# An antibody Fv against a fungal O-methyltransferase

An aspartate flanked by two glutamates forms an acidic knot in a loop of the target, a family 2 O-methyltransferase from leotiomyceta (possibly a single domain of it). The binder is an antibody Fv whose heavy chain faces this loop, while its light chain lies across a nearby strand and helix. All structures and binding effects described here are computed; none is measured.

Target sequence: MKSFNTGMRVGKIGRRASAFPFGDVLELDPCQEDEVAIVDVGGGRGQSLETIREDWPLLKGRFVLQDLPDVIKDAEAKGVPEFIETCPLSFFDKQPVSGARIYYFRRIFHCWTNEKSRQILENTKAAMDEYSRVLIADMVLPDINCPRDLAMQDLNMMSLGGMERSESDWRRLLESAGLSLRKVWLNEDGPKHAVLEAVLPGFKGHRLG

Starting Fv: VH: EVQLVESGGGLIQPGGSLRLSCAASGLTVRKAYMSWVRQAPGKGLEWVSVILPRGRTHYADSVKGRFTISRDNSKNTLYLQMNSLRAEDTAVYYCARLRRRSASWGQGTLVTVSS VL: DIQMTQSPSSLSASVGDRVTITCQASQDIVKNLNWYQQKPGKAPKLLIYDATKLQTGVPSRFSGSGSGTDFTFTISSLQPEDIATYYCQQHLIDTTTFGQGTRLEIK

The predicted pose of the binder on its target:
């Protein structure tokens, strides 16, 4: 069951829920007391974690924000909610948080080549267990009949050294790092705000959808 | 009230083996990050090992390959199997739950490794 | 491994004195540092968590400050019962590291 606090979100009218149902997934197998529910990798000041907590206030477990040391320092100076633990990290380094249920990457990989992206994913895989998911919140281009607007956006990213990826591109990238793409989650915005769910072989978590 | 009670310490020769136990009450061992921390006589605290709720383990480099952390959830008990013991393993061994703001420690059990 | 360097190794002070102990991490740990008090023959007791936050039931004369790599633990007015060894502890990752300790004695 999806839980929204719509009445208490007056100042956030128009904010969209994630395509991924965090509460439905995590509440079916609640985190143990010390377990890490979500690591927000490259999460800036932690806005994604705040939004997820507001949308799913009954979630158990720990919430960890990771970014570069200077970004974390800035976030702490501006105030980080008490429920968020901070962890300075370059995602090109070893992932120090093991066994998290979710390693969440929002708008990270579109800035990186397949080679650099594979390095990030390999570091994450090393920390995962069979209950862990990688969630990638990013754009997913159609494999066939790419709309003109999406094709133009992909050309802009190529000029900046990044790339937009089709579902097949994402699957190949994830497989190159030893992960399996389980599902692409879409909301009413379609592919612009997709969430890819990837897991280890032998994944033991609940398979929703 | 959390209580952690270690047992199984004693005198052992180098190369020997010993198994430490930590009986817990007031917390559920399966639900927590459970750690062993040791303190050599007159020295500081040294983290040894941790077991996570889903069973993943980590070890300090000084004990990796020789020590094994485990638990028995039906007895709510944490274990440390220590093999190939060396003189530098002589210490008081504490069972601990070490979290950001939640810390619980046992009173420790002494392991002496001596010829 | 994240190395934690504590200073000084030992310290003597009079009742009522302000006492300062420092801890330096080998890498940026932001605020992921705890301070413990250990009395002889006893297990450590948590005093300060997340660098600056006072644990429930701990007297307000104890405080902590700092972030990044440099941290300070302060006793604003030393009391006789504060004789102990004090340790810093980083908790950035699943594993943890302690400083070598600071033995505090009353003159």
């Amino acid at each position: 069951m999806k839980s929204f606090n719509t009445g208490m979100r007056v100042g956030k009218i128009g904010r969209r829920a994630s395509a991924f149902p965090f509460g439905d997934v995590l509440e079916l197998d609640p985190c143990q007391e010390d377990e890490v529910a979500i690591v927000d990798v490259g999460g800036g000041r932690g806005q994604s974690l705040e939004t997820i907590r507001e949308d799913w206030p009954l979630l158990k477990g720990r919430f960890v924000l990771q970014d570069l040391p200077d970004v974390i320092k800035d976030a702490e100076a501006k105030g980080v909610p008490e429920f968020i633990e901070t962890c300075p990290l370059s995602f090109f380094d070893k992932q120090p948080v093991s066994g998290a249920r979710i390693y969440y990457f929002r708008r990270i990989f579109h800035c990186w080549t397949n080679e650099k992206s594979r390095q990030i994913l390999e570091n994450t895989k090393a920390a995962m267990d069979e209950y862990s998911r990688v969630l990638i919140a990013d754009m997913v281009l159609p494999d066939i009949n790419c709309p003109r607007d999406l094709a133009m956006q992909d050309l802009n990213m190529m000029s900046l050294g990044g790339m937009e990826r089709s579902e097949s591109d994402w699957r190949r990238l994830l497989e190159s790092a030893g992960l399996s793409l389980r599902k692409v989650w879409l909301n009413e915005d379609g592919p612009k705000h997709a969430v890819l769910e990837a897991v280890l072989p032998g994944f033991k978590g609940h398979r929703l959808g | 009230e959390v209580q952690l009670v270690e047992s199984g310490g004693g005198l052992i020769q180098p190369g020997g083996s010993l198994r430490l136990s930590c009986a817990a009450s007031g917390l559920t061992v399966r639900k927590a990050y459970m750690s062993w921390v040791r303190q050599a006589p007159g020295k500081g605290l040294e983290w040894v090992s941790v077991i996570l709720p889903r069973g993943r383990t980590h070890y300090a480099d000084s004990v990796k390959g020789r020590f094994t952390i485990s638990r028995d959830n039906s007895k709510n008990t944490l274990y440390l199997q220590m093999n190939s013991l060396r003189a530098e393993d002589t210490a008081v061994y504490y069972c601990a739950r070490l979290r950001r703001r939640s810390a619980s420690w046992g009173q420790g059990t002494l392991v002496t490794v001596s010829s | 491994d994240i190395q934690m360097t504590q200073s000084p190794s030992s310290l003597s002070a009079s009742v009522g004195d302000r006492v300062t102990i420092t801890c330096q991490a080998s890498q940026d740990i932001v605020k992921n540092l705890n301070w413990y008090q250990q009395k002889p023959g006893k297990a450590p007791k948590l005093l300060i968590y997340d660098a600056t936050k006072l644990q429930t039931g701990v007297p307000s004369r104890f405080s902590g400050s700092g972030s990044g790599t440099d941290f300070t633990f302060t006793i604003s007015s030393l009391q006789p019962e504060d004789i102990a060894t004090y340790y810093c502890q980083q908790h950035l990752i699943d594993t943890t590291t302690f400083g070598q300790g600071t033995r505090l004695e009353i003159k």

Numbering runs sequentially along each chain, without an antibody numbering scheme. Each mutant is made from, and compared with, the best design so far, called the reference.

## The helix edge and the acidic loop

We begin with light-chain V30->M in CDR-L1, where valine rests against target I72, E76 and P88. Following this edit, the complex shows greatly impaired predicted binding. The mutant has no reliable docked arrangement, so its contacts cannot be read. A compact, branched side chain probably fits between helix and strand better than long, flexible methionine.

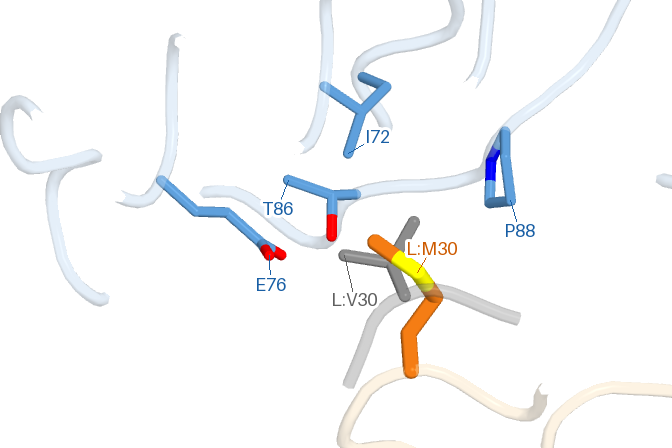
Light-chain V30->M near target I72, E76, T86 and P88, with the old side chain gray, the new one orange and target residues blue. Each close-up shows one of several predicted models, with close polar atoms joined by dashes; the description keeps to bonds found in a majority of the models.

Heavy-chain R97->K alters a CDR-H3 arginine that forms salt bridges with target E33 and D34, the central aspartate. If this edit is made, binding is predicted to be much poorer. The Fv can no longer be placed with confidence, although its charge is unchanged. Arginine's broad guanidinium group may span two carboxylates in a way that lysine's single amine cannot.

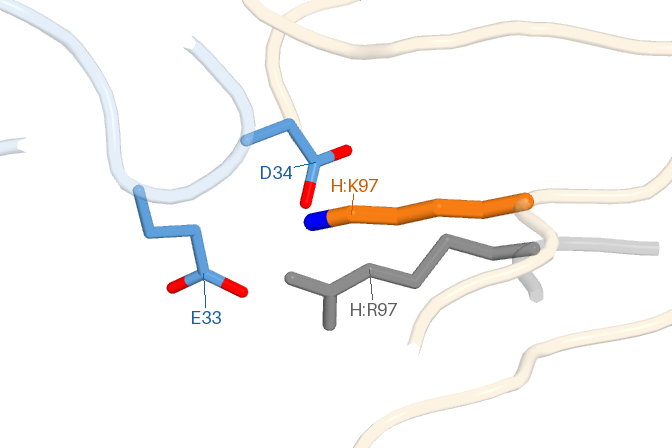
Heavy-chain R97->K beside target E33 and D34.

Heavy-chain R54->L is in CDR-H2. This arginine pairs with target D29 and E35 and leans on E35 and Y131, but also sits near the like-charged target R101. The leucine mutant is predicted to associate far less readily than the reference, and its position is uncertain. Losing two salt bridges presumably outweighs any relief from repulsion.

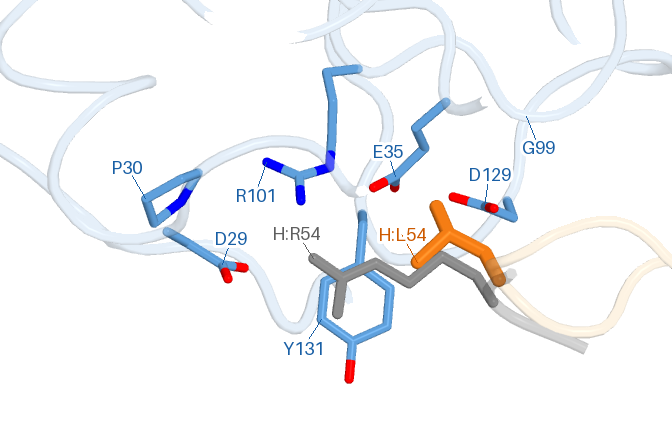
Heavy-chain R54->L, laid onto the reference pose, near target D29, E35, R101 and Y131.

Heavy-chain Y33->W enlarges a CDR-H1 residue that lies against target D34 and shares a backbone hydrogen bond with it. The predicted call is much worse, and no dependable complex emerges. Tryptophan could in principle keep a backbone bond, so the likelier difficulty is fitting its larger ring beside the loop.

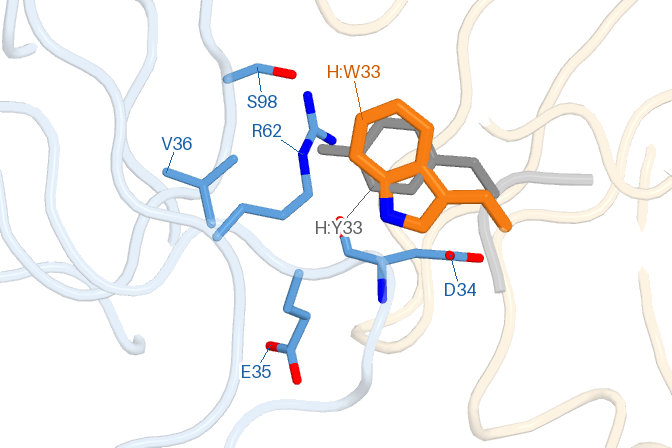
Heavy-chain Y33->W near target D34, E35, V36, R62 and S98.

## The strand facing CDR-L3

Light-chain L92->A shortens a leucine that touches target C87. With this edit, modelled binding is severely impaired, and the docking becomes too uncertain to interpret. Alanine's lone methyl group probably leaves a gap where leucine offers nonpolar surface.

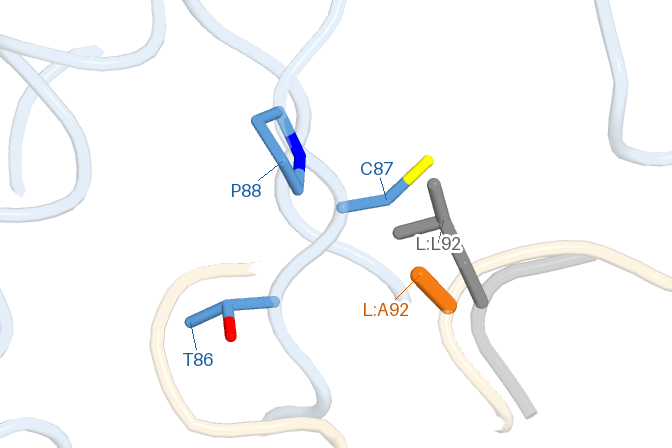
Light-chain L92->A beside target T86, C87 and P88.

Light-chain L92->F puts an aromatic ring in place of the same leucine against target C87. If it is made, binding is expected to be far poorer. Again no trustworthy arrangement appears. Since both a smaller and a larger nonpolar residue fare badly, shape seems to matter here as well as hydrophobicity.

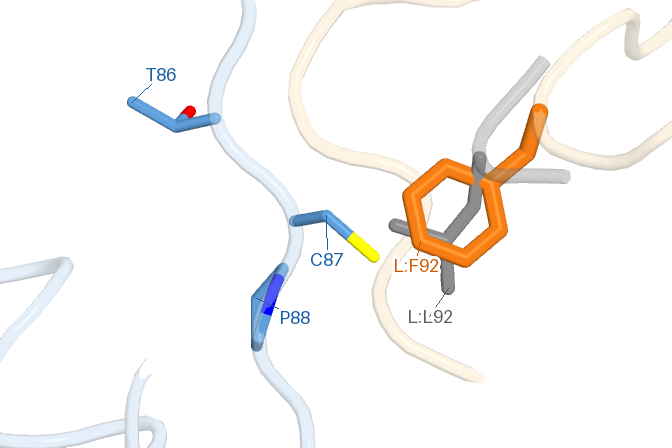
Light-chain L92->F beside target T86, C87 and P88.

## CDR-H2 at the acidic loop

Heavy-chain R54->N swaps the partner of target D29 and E35 for a short, neutral amide. This mutant is predicted to associate much less readily than the reference, with no clear binding position. Asparagine can donate hydrogen bonds, but like leucine it lacks arginine's charge and reach, which may explain both results.

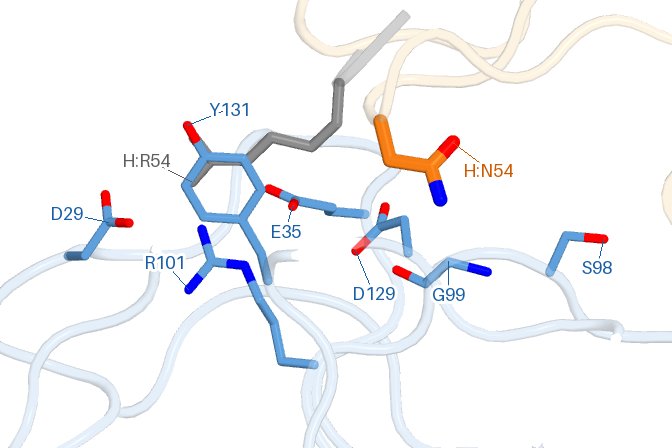
Heavy-chain R54->N, laid onto the reference pose, near target D29, E35, R101 and Y131.

## The proline–valine–serine loop

Light-chain I93->L exchanges a CDR-L3 isoleucine, in contact with target P96, for its isomer. The computed verdict is far worse, and the mutant does not settle convincingly on the target. One lost contact hardly explains so large an effect; branching next to the backbone may help shape CDR-L3.

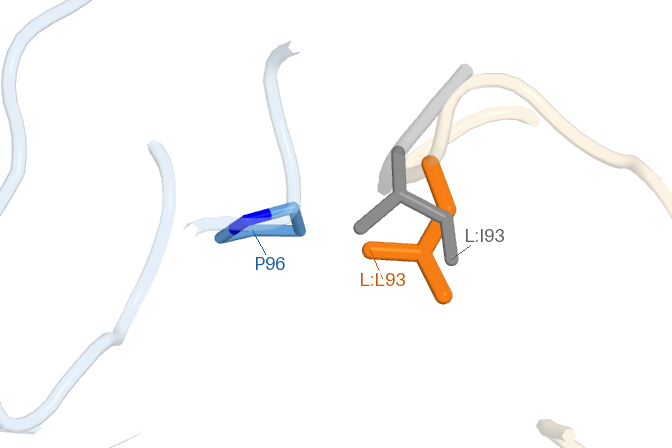
Light-chain I93->L next to target P96.

Light-chain D94->A removes an aspartate that nestles against target V97 and S98, hydrogen-bonding to both the backbone and the side chain of S98. Following the edit, predicted binding falls sharply, and the model is too doubtful to supply contacts. Alanine has no side-chain hydrogen-bond acceptor, so a polar anchor is probably lost.

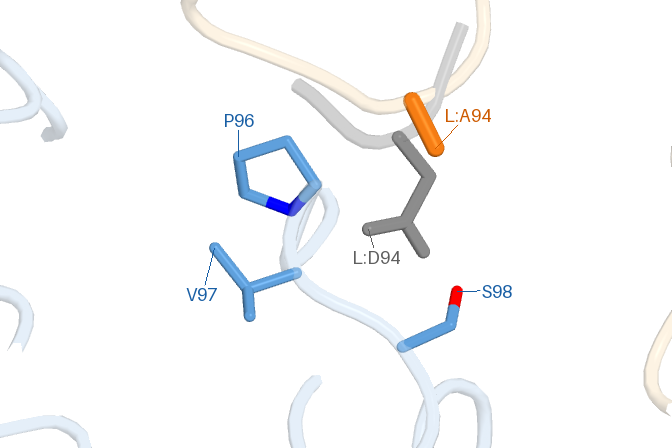
Light-chain D94->A, laid onto the reference pose, near target P96, V97 and S98.

## Along the strand from target E82 to P88

Heavy-chain R100->N replaces a CDR-H3 arginine that makes a salt bridge with target E82 and lies along E85. If this edit is made, modelled binding is much poorer. No firm placement is found. A short, neutral side chain is presumably a weak partner for these two glutamates.

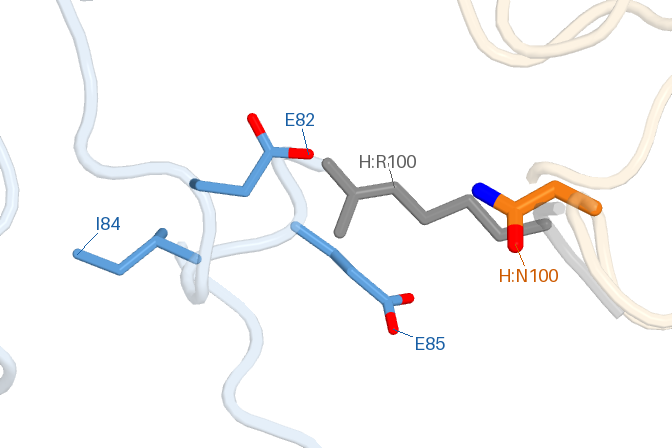
Heavy-chain R100->N near target E82, I84 and E85.

Light-chain N32->D changes a CDR-L1 asparagine that hydrogen-bonds to the backbone of target T86. The mutant is expected to associate far less readily, and its docking is unreliable. Aspartate is nearly the same size, but it lacks the amide donor and brings negative charge to an acidic surface; either could be responsible.

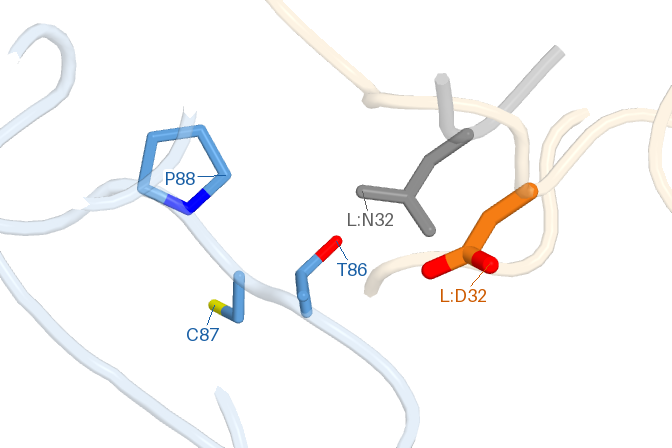
Light-chain N32->D beside target T86, C87 and P88.

Heavy-chain R101->K concerns a CDR-H3 arginine with no persistent target contact. The predicted call is better, and the edit is carried forward into a new reference. Lysine makes no persistent contact in this comparison either, so the contacts do not explain the gain. It keeps the positive charge near target E82 and may be easier for the loop to accommodate.

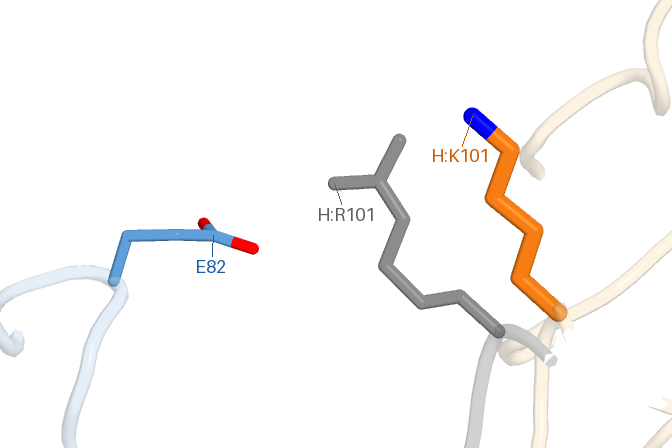
Heavy-chain R101->K near target E82.

Light-chain L92->Y, made on the new reference, again replaces the leucine that meets target C87. After this edit, the complex shows heavily impaired predicted binding and no credible pose. Tyrosine's hydroxyl offers no evident advantage over phenylalanine. Together with alanine, the two rings suggest a site suited to a medium-sized aliphatic side chain.

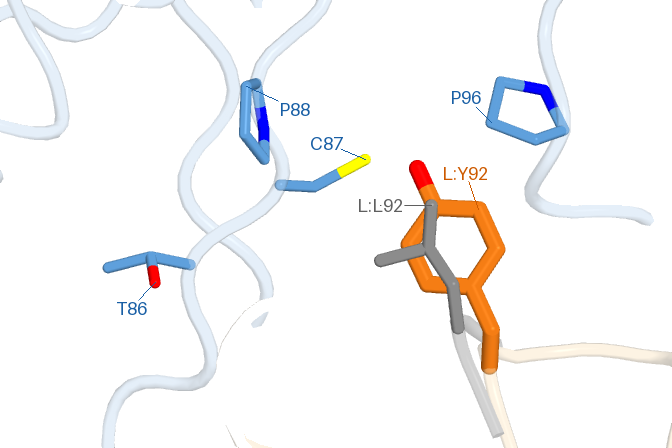
Light-chain L92->Y near target T86, C87, P88 and P96.

## CDR-H3 and the neighboring light-chain loops

Heavy-chain R97->K returns, now alongside heavy-chain K101, replacing the arginine that bridges target E33 and D34. With it, binding is predicted to be far poorer, and the Fv's position is again unresolved. The same result in two backgrounds supports the inference that this position needs arginine's geometry as well as its charge.

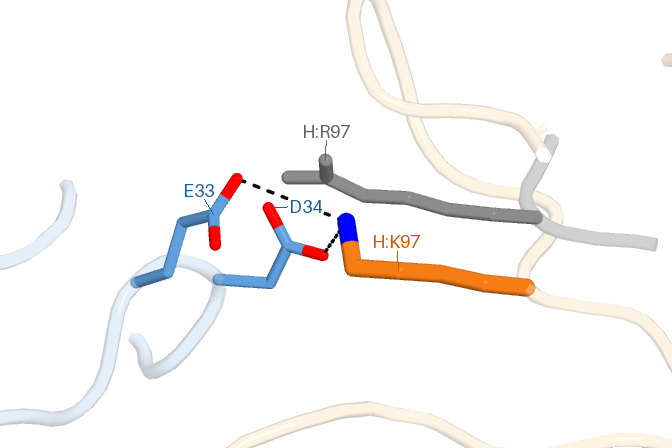
Heavy-chain R97->K in the K101 background, beside target E33 and D34.

Light-chain H91->R changes a CDR-L3 histidine that has no lasting contact with the target. This mutant is predicted to associate far more readily than the reference, and it becomes the new reference with both edits retained.

The arginine makes no lasting contact either; the differences appear in the heavy chain. Heavy-chain K31 gains a backbone-to-backbone hydrogen bond with target E33, and heavy-chain R100 gains a bond to the backbone of target E82. Heavy-chain R99 recovers the salt bridge to target D34 seen in the starting design, stops packing against target D34 and R62, and escapes the like charge of R62. The benefit thus seems indirect, perhaps a reseating of the heavy-chain loops helped by extra positive charge near an acidic surface.

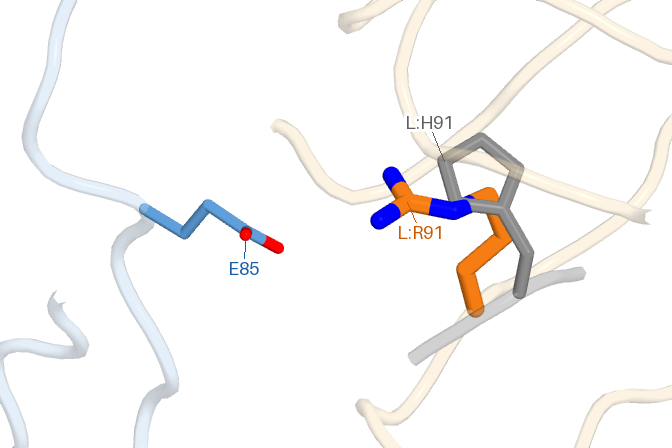
Light-chain H91->R near target E85.

Light-chain I29->V trims a CDR-L1 isoleucine that only grazes target P88. The computed call is no appreciable difference, so the reference keeps isoleucine. Valine brushes P88 just as lightly, suggesting that the missing carbon contributes little to the interface.

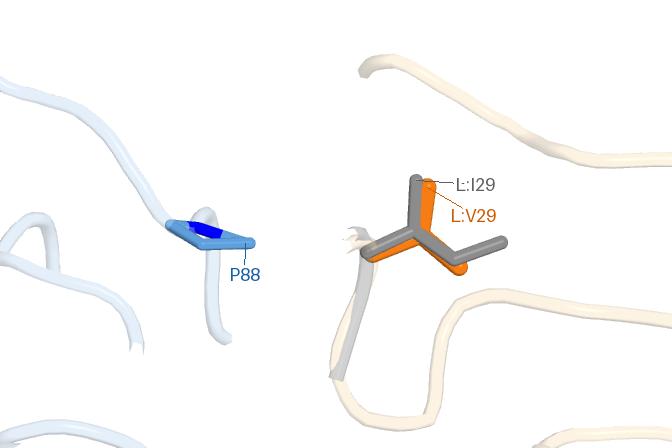
Light-chain I29->V near target P88.

## The assembled interface

The best design carries heavy-chain R101->K and light-chain H91->R. It has a confidently modelled interface and is predicted to bind far better than the starting Fv.

Final Fv: VH: EVQLVESGGGLIQPGGSLRLSCAASGLTVRKAYMSWVRQAPGKGLEWVSVILPRGRTHYADSVKGRFTISRDNSKNTLYLQMNSLRAEDTAVYYCARLRRKSASWGQGTLVTVSS VL: DIQMTQSPSSLSASVGDRVTITCQASQDIVKNLNWYQQKPGKAPKLLIYDATKLQTGVPSRFSGSGSGTDFTFTISSLQPEDIATYYCQQRLIDTTTFGQGTRLEIK

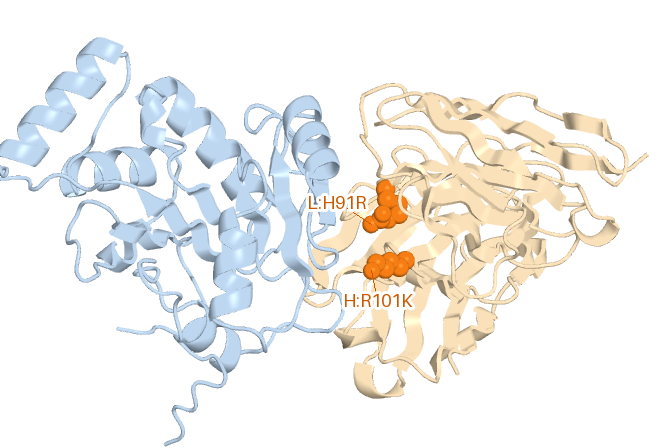
The whole final complex, with the target pale blue, the binder pale orange and side chains that differ from the start as orange spheres.

Against this target, the predictions favor long, positive side chains facing the acidic residues: heavy-chain R54 at target D29 and E35, R97 at E33 and D34, and R100 at E82. In the final model, heavy-chain R99 also pairs with target D34 and heavy-chain K101 with target E82. Heavy-chain Y33 is preferred to tryptophan beside target D34.

On the light chain, they favor closely fitted aliphatic residues: V30 between the target's helix and strand, L92 and I93. In the final model, light-chain L92 lies against target P96, and light-chain I93 against target V64 and V97. Polar anchors complete the interface, with the amide of light-chain N32 at the target T86 backbone and the carboxylate of light-chain D94 at target S98.

The predictions argue against neutralizing the contacting arginines, using lysine at heavy-chain 97, placing an acid at light-chain 32, or reshaping the nonpolar contacts. The room for improvement appears beside the established contacts, with lysine at heavy-chain 101 and arginine at light-chain 91.